Reshaping a nanobody against a YwpF family protein

The target, a YwpF family protein from Virgibacillus (possibly just one domain of it): MKTFKLKGLRILEGSGEELLHHNIEMLDGLIINKEDDQDRWVLEVYTKRDQLPLLRRLQNERDEFMLEAVITKENNTPVVFISKIVNVNEMKENINVLFMGKIVDQRKSKIEALLETLIVDGYQGASLLKQFKKEINSQ

The starting binder, a 117-residue nanobody: QVQLQESGGGLVQPGGSLRLSCAASGFTSPIDFARWYRQAPGEEREFVAFIIVDIGRTNYADSVKGRFTISRDNGKNTLYLQMNSLKPEDTAVYFCVAEDKSGIRSWGQGTQVTVSS

A model of the two together, with the target as the first chain:
Amino acid sequence: MKTFKLKGLRILEGSGEELLHHNIEMLDGLIINKEDDQDRWVLEVYTKRDQLPLLRRLQNERDEFMLEAVITKENNTPVVFISKIVNVNEMKENINVLFMGKIVDQRKSKIEALLETLIVDGYQGASLLKQFKKEINSQ
Amino acid sequence: QVQLQESGGGLVQPGGSLRLSCAASGFTSPIDFARWYRQAPGEEREFVAFIIVDIGRTNYADSVKGRFTISRDNGKNTLYLQMNSLKPEDTAVYFCVAEDKSGIRSWGQGTQVTVSS
Repeated sequence: MKTFKLKGLRILEGSGEELLHHNIEMLDGLIINKEDDQDRWVLEVYTKRDQLPLLRRLQNERDEFMLEAVITKENNTPVVFISKIVNVNEMKENINVLFMGKIVDQRKSKIEALLETLIVDGYQGASLLKQFKKEINSQ
Repeated sequence: QVQLQESGGGLVQPGGSLRLSCAASGFTSPIDFARWYRQAPGEEREFVAFIIVDIGRTNYADSVKGRFTISRDNGKNTLYLQMNSLKPEDTAVYFCVAEDKSGIRSWGQGTQVTVSS
């Protein structure tokens, strides 16, 4: 198990014909490589309570979604994950959120270009990520 | 066929302790993460404790932090909630929820905890 500091976090979401980036202002955060047989990572994030409606929507739907994470240093190239929320803990002034996911081993520009193409082709929600995984794995 | 069975509930005095167990059976993959929830009559279900089973990473509601401990046995098929310094406000039905590594989720039937003088 290896632990690193999170420096930035965005949620990527398709909306209509656009790819939206939801910036998550973190009070603190870390990322844990579980080093398990599924190559999964855990992201633990402390953020303000105003993020709760978005996070609860994602949690209740149990849908996978994409995260962009900046790890260790603020100027590092973001790493993209396909992930889900595994826990939301509401605290007095903030929330603790746990994400679990896998790295998308592709350049960010290729990821965004493919997502935009699939969105224009009419893929939405779960079908968007299913088709994205299919396209990435065909190579 | 996937089942979670809670046990260990009962009646206890304020300041007392109880240990709840949650036995998992029928899952085809190892348990990945689990939670305890509780629900008092007429109230919404409340998060209590969470664990990522293989790495032991835990999280607790503010109302129970420092008093309750979630854990698992060596086989990782039984989950526990150690409840210390119990208060009347802890009176509720306690539910275990678990998900295995393949994404199969189940809920237990619940076990009653009553804290009363």

The site lay mostly on the target's strands, where the greasy side chains of I32, V42, V86, L98 and M100 mixed with the asparagines N87, N89 and N96. Charged target residues were scattered among them and through the nearby loops, including K34, D36, R40, E44, R62 and K84. The nanobody met this surface with all three CDR loops and a little of its framework. Residues are numbered sequentially along each chain, without an antibody numbering scheme.

Every structure and outcome here came from computation, and no affinity was measured. Each mutant was built on the best design so far, called the baseline, and compared with it.

1. D54→V, in CDR2, was predicted to weaken binding sharply. The binder's aspartate had formed a salt bridge with the target's K34, while also sitting close to the like-charged D36. The valine mutant could not be placed on the target with confidence, so its contacts were unknown. A neutral side chain would remove both the attraction and the repulsion, and the attraction was probably worth more. The starting design remained the baseline.

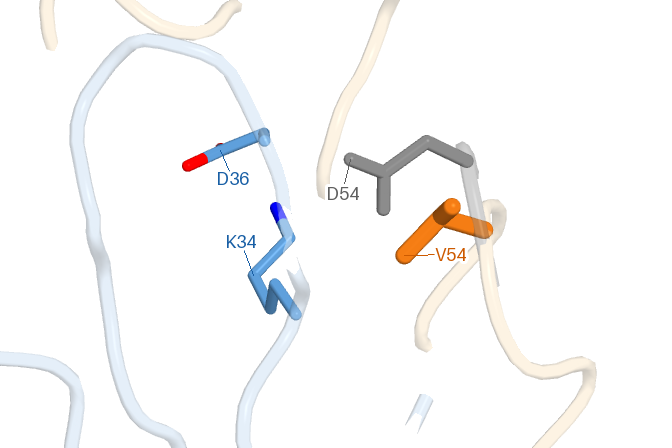
D54→V beside the target's K34 and D36, with the old side chain gray, the new one orange and target residues blue. Only one of the repeated predictions is pictured each time, with dashes for its possible hydrogen bonds; some don't hold up in repeat predictions, and the text doesn't count them.

2. With K101→L, in CDR3, computed binding fell a long way. The lysine had been near the target's R40, an apparently awkward pairing of positive charges, yet the leucine version had no trustworthy bound structure. The contacts did not explain this. One possibility is that a greasy side chain was a poor match for a polar neighborhood that also held the target's D36, D37 and Q38. The lysine stayed.

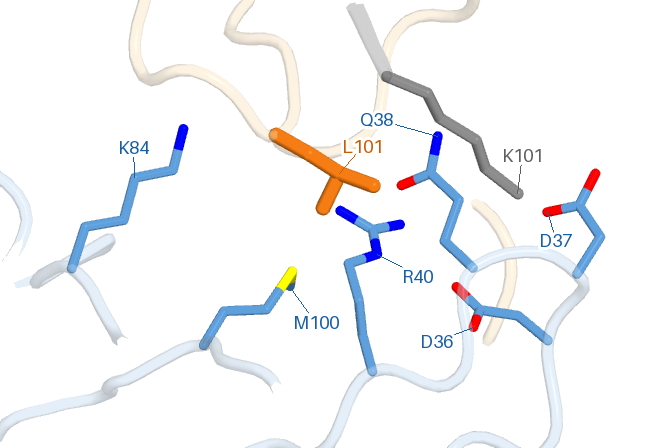
K101→L laid onto the earlier design's pose, with the target's D36, D37, Q38, R40, K84 and M100.

3. N59→F, in CDR2, brought a large drop in predicted binding. The binder's asparagine had rested against the target's N89 and hydrogen-bonded to both N89 and N96. A phenylalanine side chain cannot make those bonds and needs much more room, either of which might explain why the model found no convincing way to dock the mutant. It was set aside.

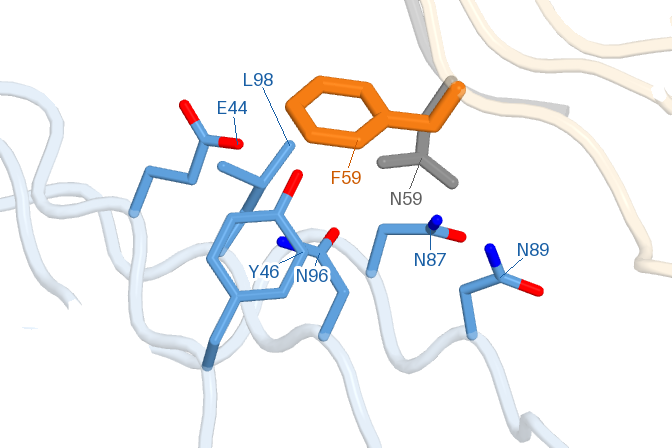
N59→F among the target's E44, Y46, N87, N89, N96 and L98.

4. For I52→F, also in CDR2, the prediction was much weaker binding. Isoleucine had nestled against the target's V42 and M100, and with phenylalanine the position of the nanobody became uncertain. Both side chains are hydrophobic, so shape was the likelier problem: a broad, rigid ring may not fit where a compact branched chain does. The baseline kept I52.

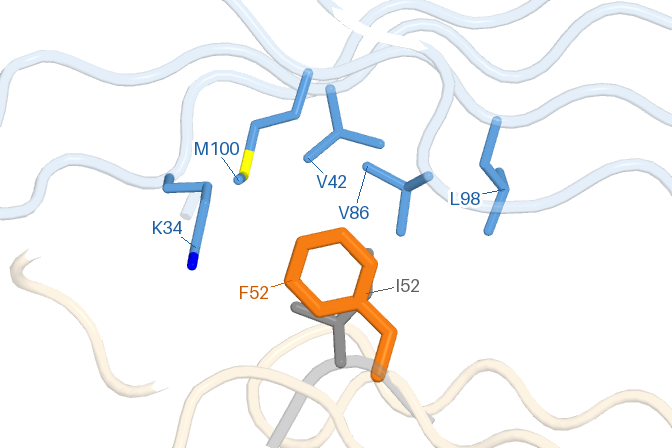
I52→F with the target's K34, V42, V86, L98 and M100.

5. R105→Y, in CDR3, was predicted to strengthen binding. The binder's arginine had put its positive charge near that of R62, in a target loop. Tyrosine lay against R62 instead, and the binder's E99 gained a salt bridge to the same residue. Removing the competing charge plausibly let R62 settle in beside CDR3 and pair with the glutamate. This mutant became the baseline.

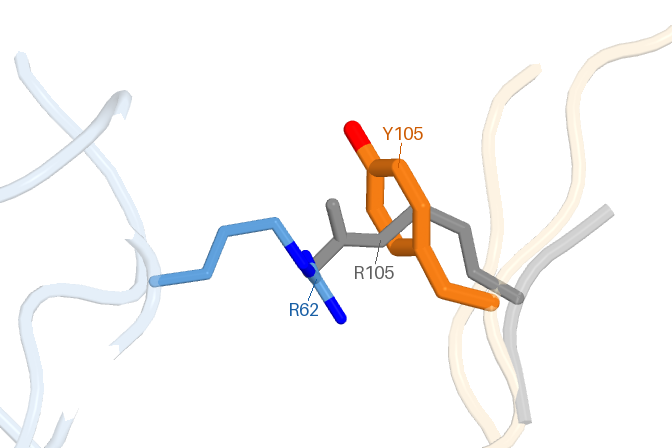
R105→Y next to the target's R62.

6. Computed binding went down steeply with I55→V, in CDR2. Isoleucine had leaned on the target's M1 and K34, whose long side chain offers a hydrocarbon surface below its charged tip. Valine is only one carbon smaller, but the mutant yielded no reliable complex. The extra reach may have mattered, although the old contacts hardly accounted for so large an effect. Isoleucine was retained.

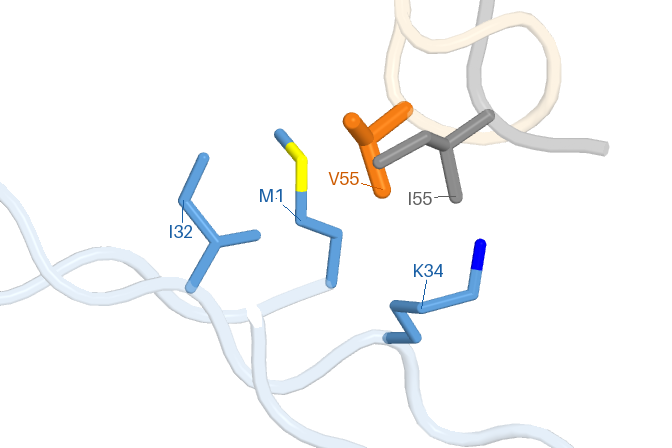
I55→V near the target's M1, I32 and K34.

7. R35→Q, in CDR1, raised predicted binding by a wide margin. In the baseline, the arginine hydrogen-bonded to the backbone of the target's V86, but no longer to N87 as it had in the starting design. Glutamine bonded to both. The binder's N59 also picked up a hydrogen bond to N87, while its framework residue D62 lost touch with the target's M91. A shorter, neutral amide, able to donate and accept hydrogen bonds, seemed to suit this stretch of strand better than a long cation. The baseline now carried R35→Q + R105→Y.

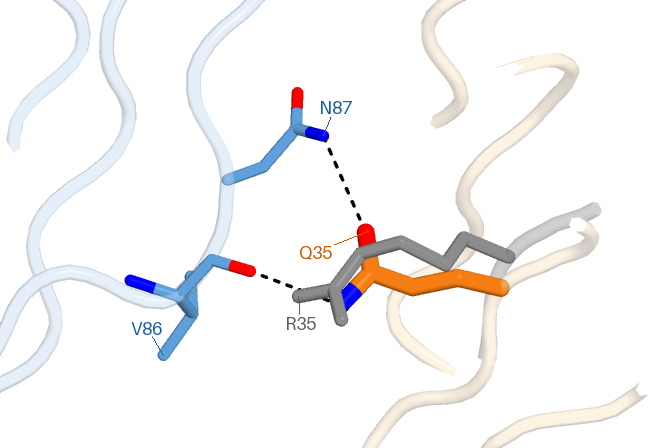
R35→Q alongside the target's V86 and N87.

8. D32→T, in CDR1, was predicted to weaken binding greatly. The binder's aspartate had formed salt bridges with the target's K34 and R40 and also touched M100. No dependable binding arrangement emerged for threonine. Its hydroxyl can hydrogen-bond, but it has no charge to offer that positive patch, which was the probable reason for the loss. The replacement was dropped.

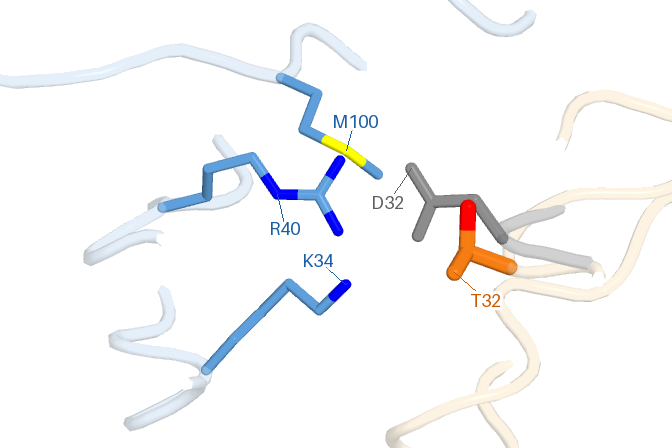
D32→T superimposed on the earlier design's pose, with the target's K34, R40 and M100.

9. Y105→Q left computed binding about where it was. Glutamine rested against the target's R62 just as tyrosine had, and the binder's D62 regained its contact with the target's M91. An aromatic ring therefore appeared unnecessary here. What tyrosine and glutamine share is the absence of arginine's positive charge, which supported charge relief as the explanation for mutant 5. With no clear gain, the baseline kept tyrosine.

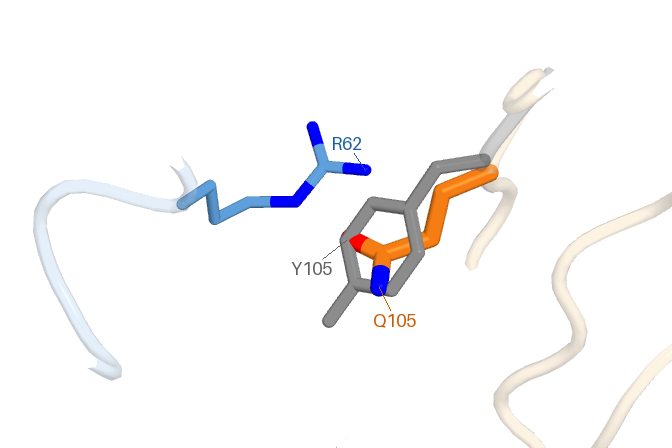
Y105→Q beside the target's R62.

10. Predicted binding was far weaker after F50→N, in CDR2. The binder's ring had covered the target's V86, N87 and L98, in the middle of the strand surface. With the small, polar asparagine, the model could not settle on a bound structure. The replacement presumably gave up too much hydrophobic contact, however well an amide might have suited N87 alone. F50 stayed in place.

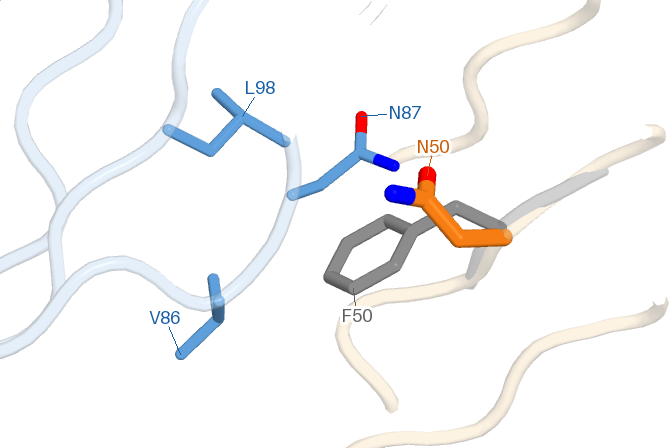
F50→N overlaid on the earlier design's pose, with the target's V86, N87 and L98.

11. D32→V sent computed binding far below the baseline. As with threonine, there was no credible complex to inspect. Valine might in principle have preserved the aspartate's contact with the target's M100, but it could not supply the salt bridges to K34 and R40. A polar and a nonpolar replacement had now fared alike, pointing to the negative charge as the important feature, though both also introduced a branch next to the backbone. The aspartate was kept.

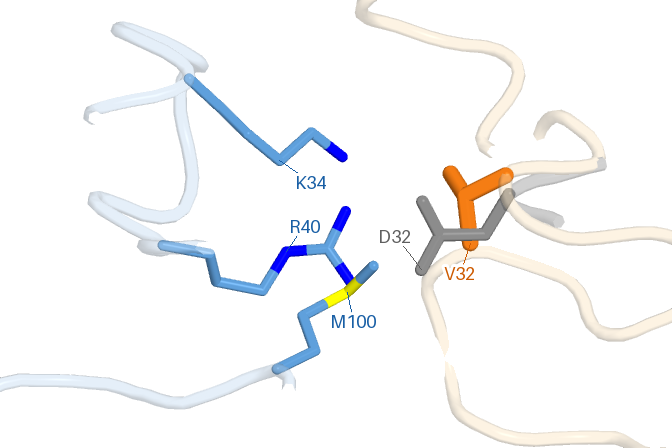
D32→V placed on the earlier design's pose, with the target's K34, R40 and M100.

12. F33→V, in CDR1, made little difference to predicted binding. Phenylalanine had packed against the target's V86, whereas valine only grazed M100, and the binder's Q35 lost its hydrogen bond to the V86 backbone. The contacts alone would have suggested a cost. Perhaps the ring added little because the binder's F50 already covered V86. The baseline did not change.

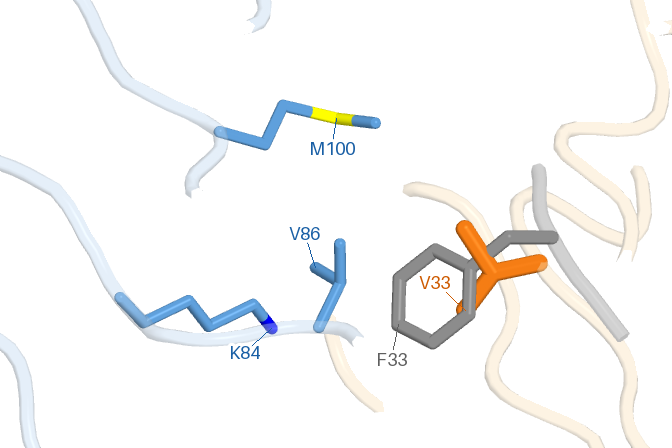
F33→V with the target's K84, V86 and M100.

13. With R57→H, in CDR2, computed binding held roughly steady. The binder's arginine had lain against the target's I32 and formed a salt bridge with E44. Histidine kept the I32 contact and reached E44 through a hydrogen bond. The position seemed to need no full positive charge, provided the side chain offered some packing surface and a polar partner for the glutamate. Arginine remained in the baseline.

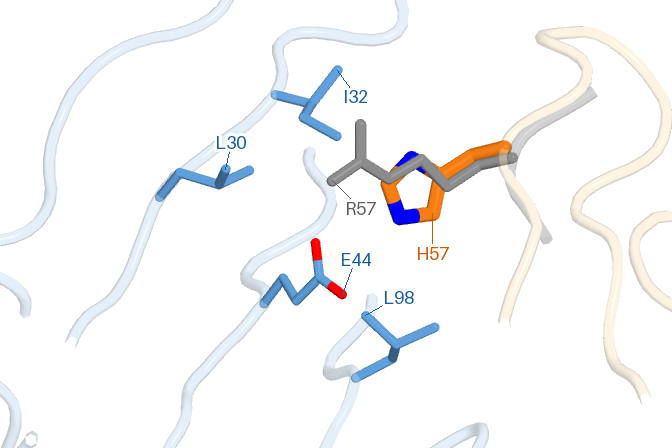
R57→H near the target's L30, I32, E44 and L98.

14. N59→D was predicted to strengthen binding. Like the asparagine, aspartate sat against the target's N89 and hydrogen-bonded to N89 and N96. It gave up the bond to N87 and brought a negative charge near the target's E44, while the binder's D62 again touched M91. These changes did not obviously add up to a gain. A carboxylate may accept stronger hydrogen bonds from the target's amides, and unlike the phenylalanine of mutant 3, it preserved the original size and shape. The replacement joined the baseline.

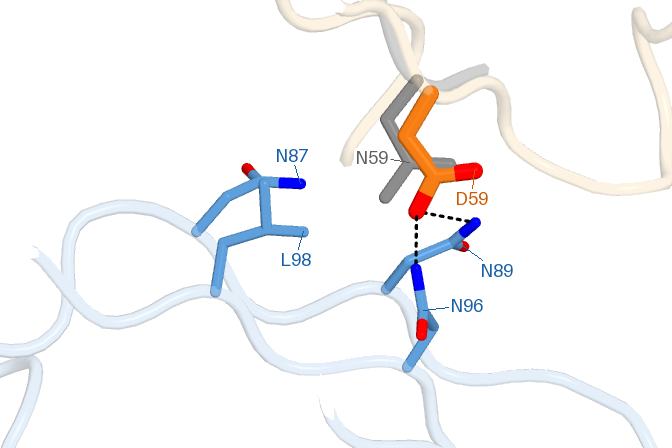
N59→D with the target's N87, N89, N96 and L98.

15. F33→Y had no appreciable effect on predicted binding. Tyrosine packed against the target's V86 as phenylalanine had, and its hydroxyl found no new partner. Together with the valine result, this suggested a forgiving position where neither ring size nor an added polar tip counted for much. Phenylalanine was retained.

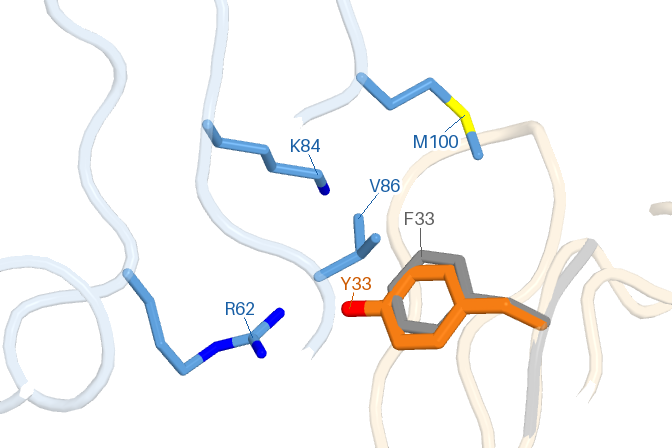
F33→Y among the target's R62, K84, V86 and M100.

16. Q35→R, a return to the starting residue, cut computed binding substantially. Arginine kept the hydrogen bond to the backbone of the target's V86 but lacked glutamine's bond to N87. This mirrored mutant 7, now with aspartate at binder position 59, so glutamine's advantage did not appear to depend on the extra bond that N59 had made to N87. Glutamine stayed.

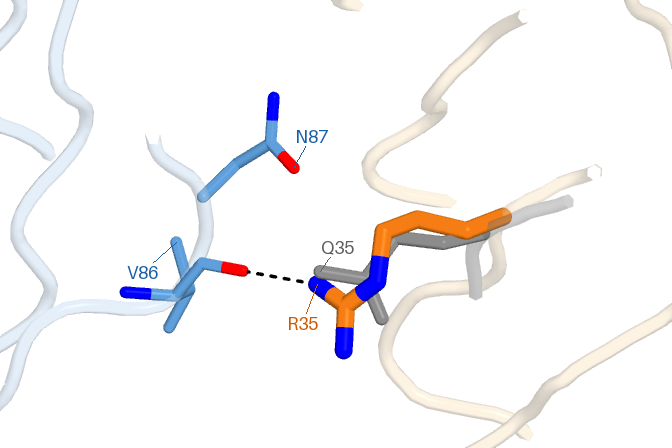
Q35→R beside the target's V86 and N87.

The best design overall was mutant 14, which carried R35→Q + N59→D + R105→Y. Its interface was modelled with confidence, and it was predicted to bind far better than the starting nanobody.

Its sequence: QVQLQESGGGLVQPGGSLRLSCAASGFTSPIDFAQWYRQAPGEEREFVAFIIVDIGRTDYADSVKGRFTISRDNGKNTLYLQMNSLKPEDTAVYFCVAEDKSGIYSWGQGTQVTVSS

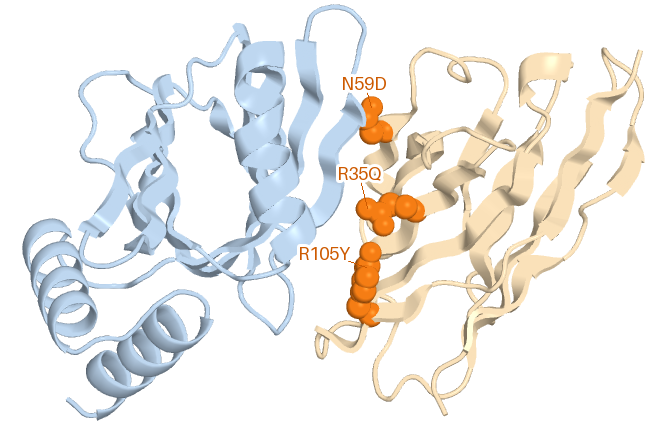
The whole final complex, with the target pale blue, the binder pale orange and the side chains that differ from the start shown as orange spheres.

Taken together, the predictions favored a closely fitted hydrophobic center on the binder: F50 over the target's V86 and L98, I52 against V42 and M100, and I55 reaching M1 and K34. Along the target's asparagine-rich strands they favored compact hydrogen-bonding side chains, with glutamine at binder position 35 for N87 and the V86 backbone, and aspartate at 59 for N89 and N96. The target's K34 and R40 called for the binder's acidic D32, with D54 also pairing with K34. Beside the target's R62, a neutral residue at binder position 105 was preferred, whether tyrosine or glutamine. Binder positions 33 and 57 tolerated the alternatives tried.

The changes to avoid, on these predictions, were neutralizing the binder's D32 or D54, shrinking F50 or I55, putting a phenylalanine ring at 52 or 59, and placing arginine at 35 or 105. Nearby like charges were not always worth removing, either. The binder's D54, D59 and K101 each had such a neighbor on the target, and each gave better computed binding than the uncharged alternatives tried in its place.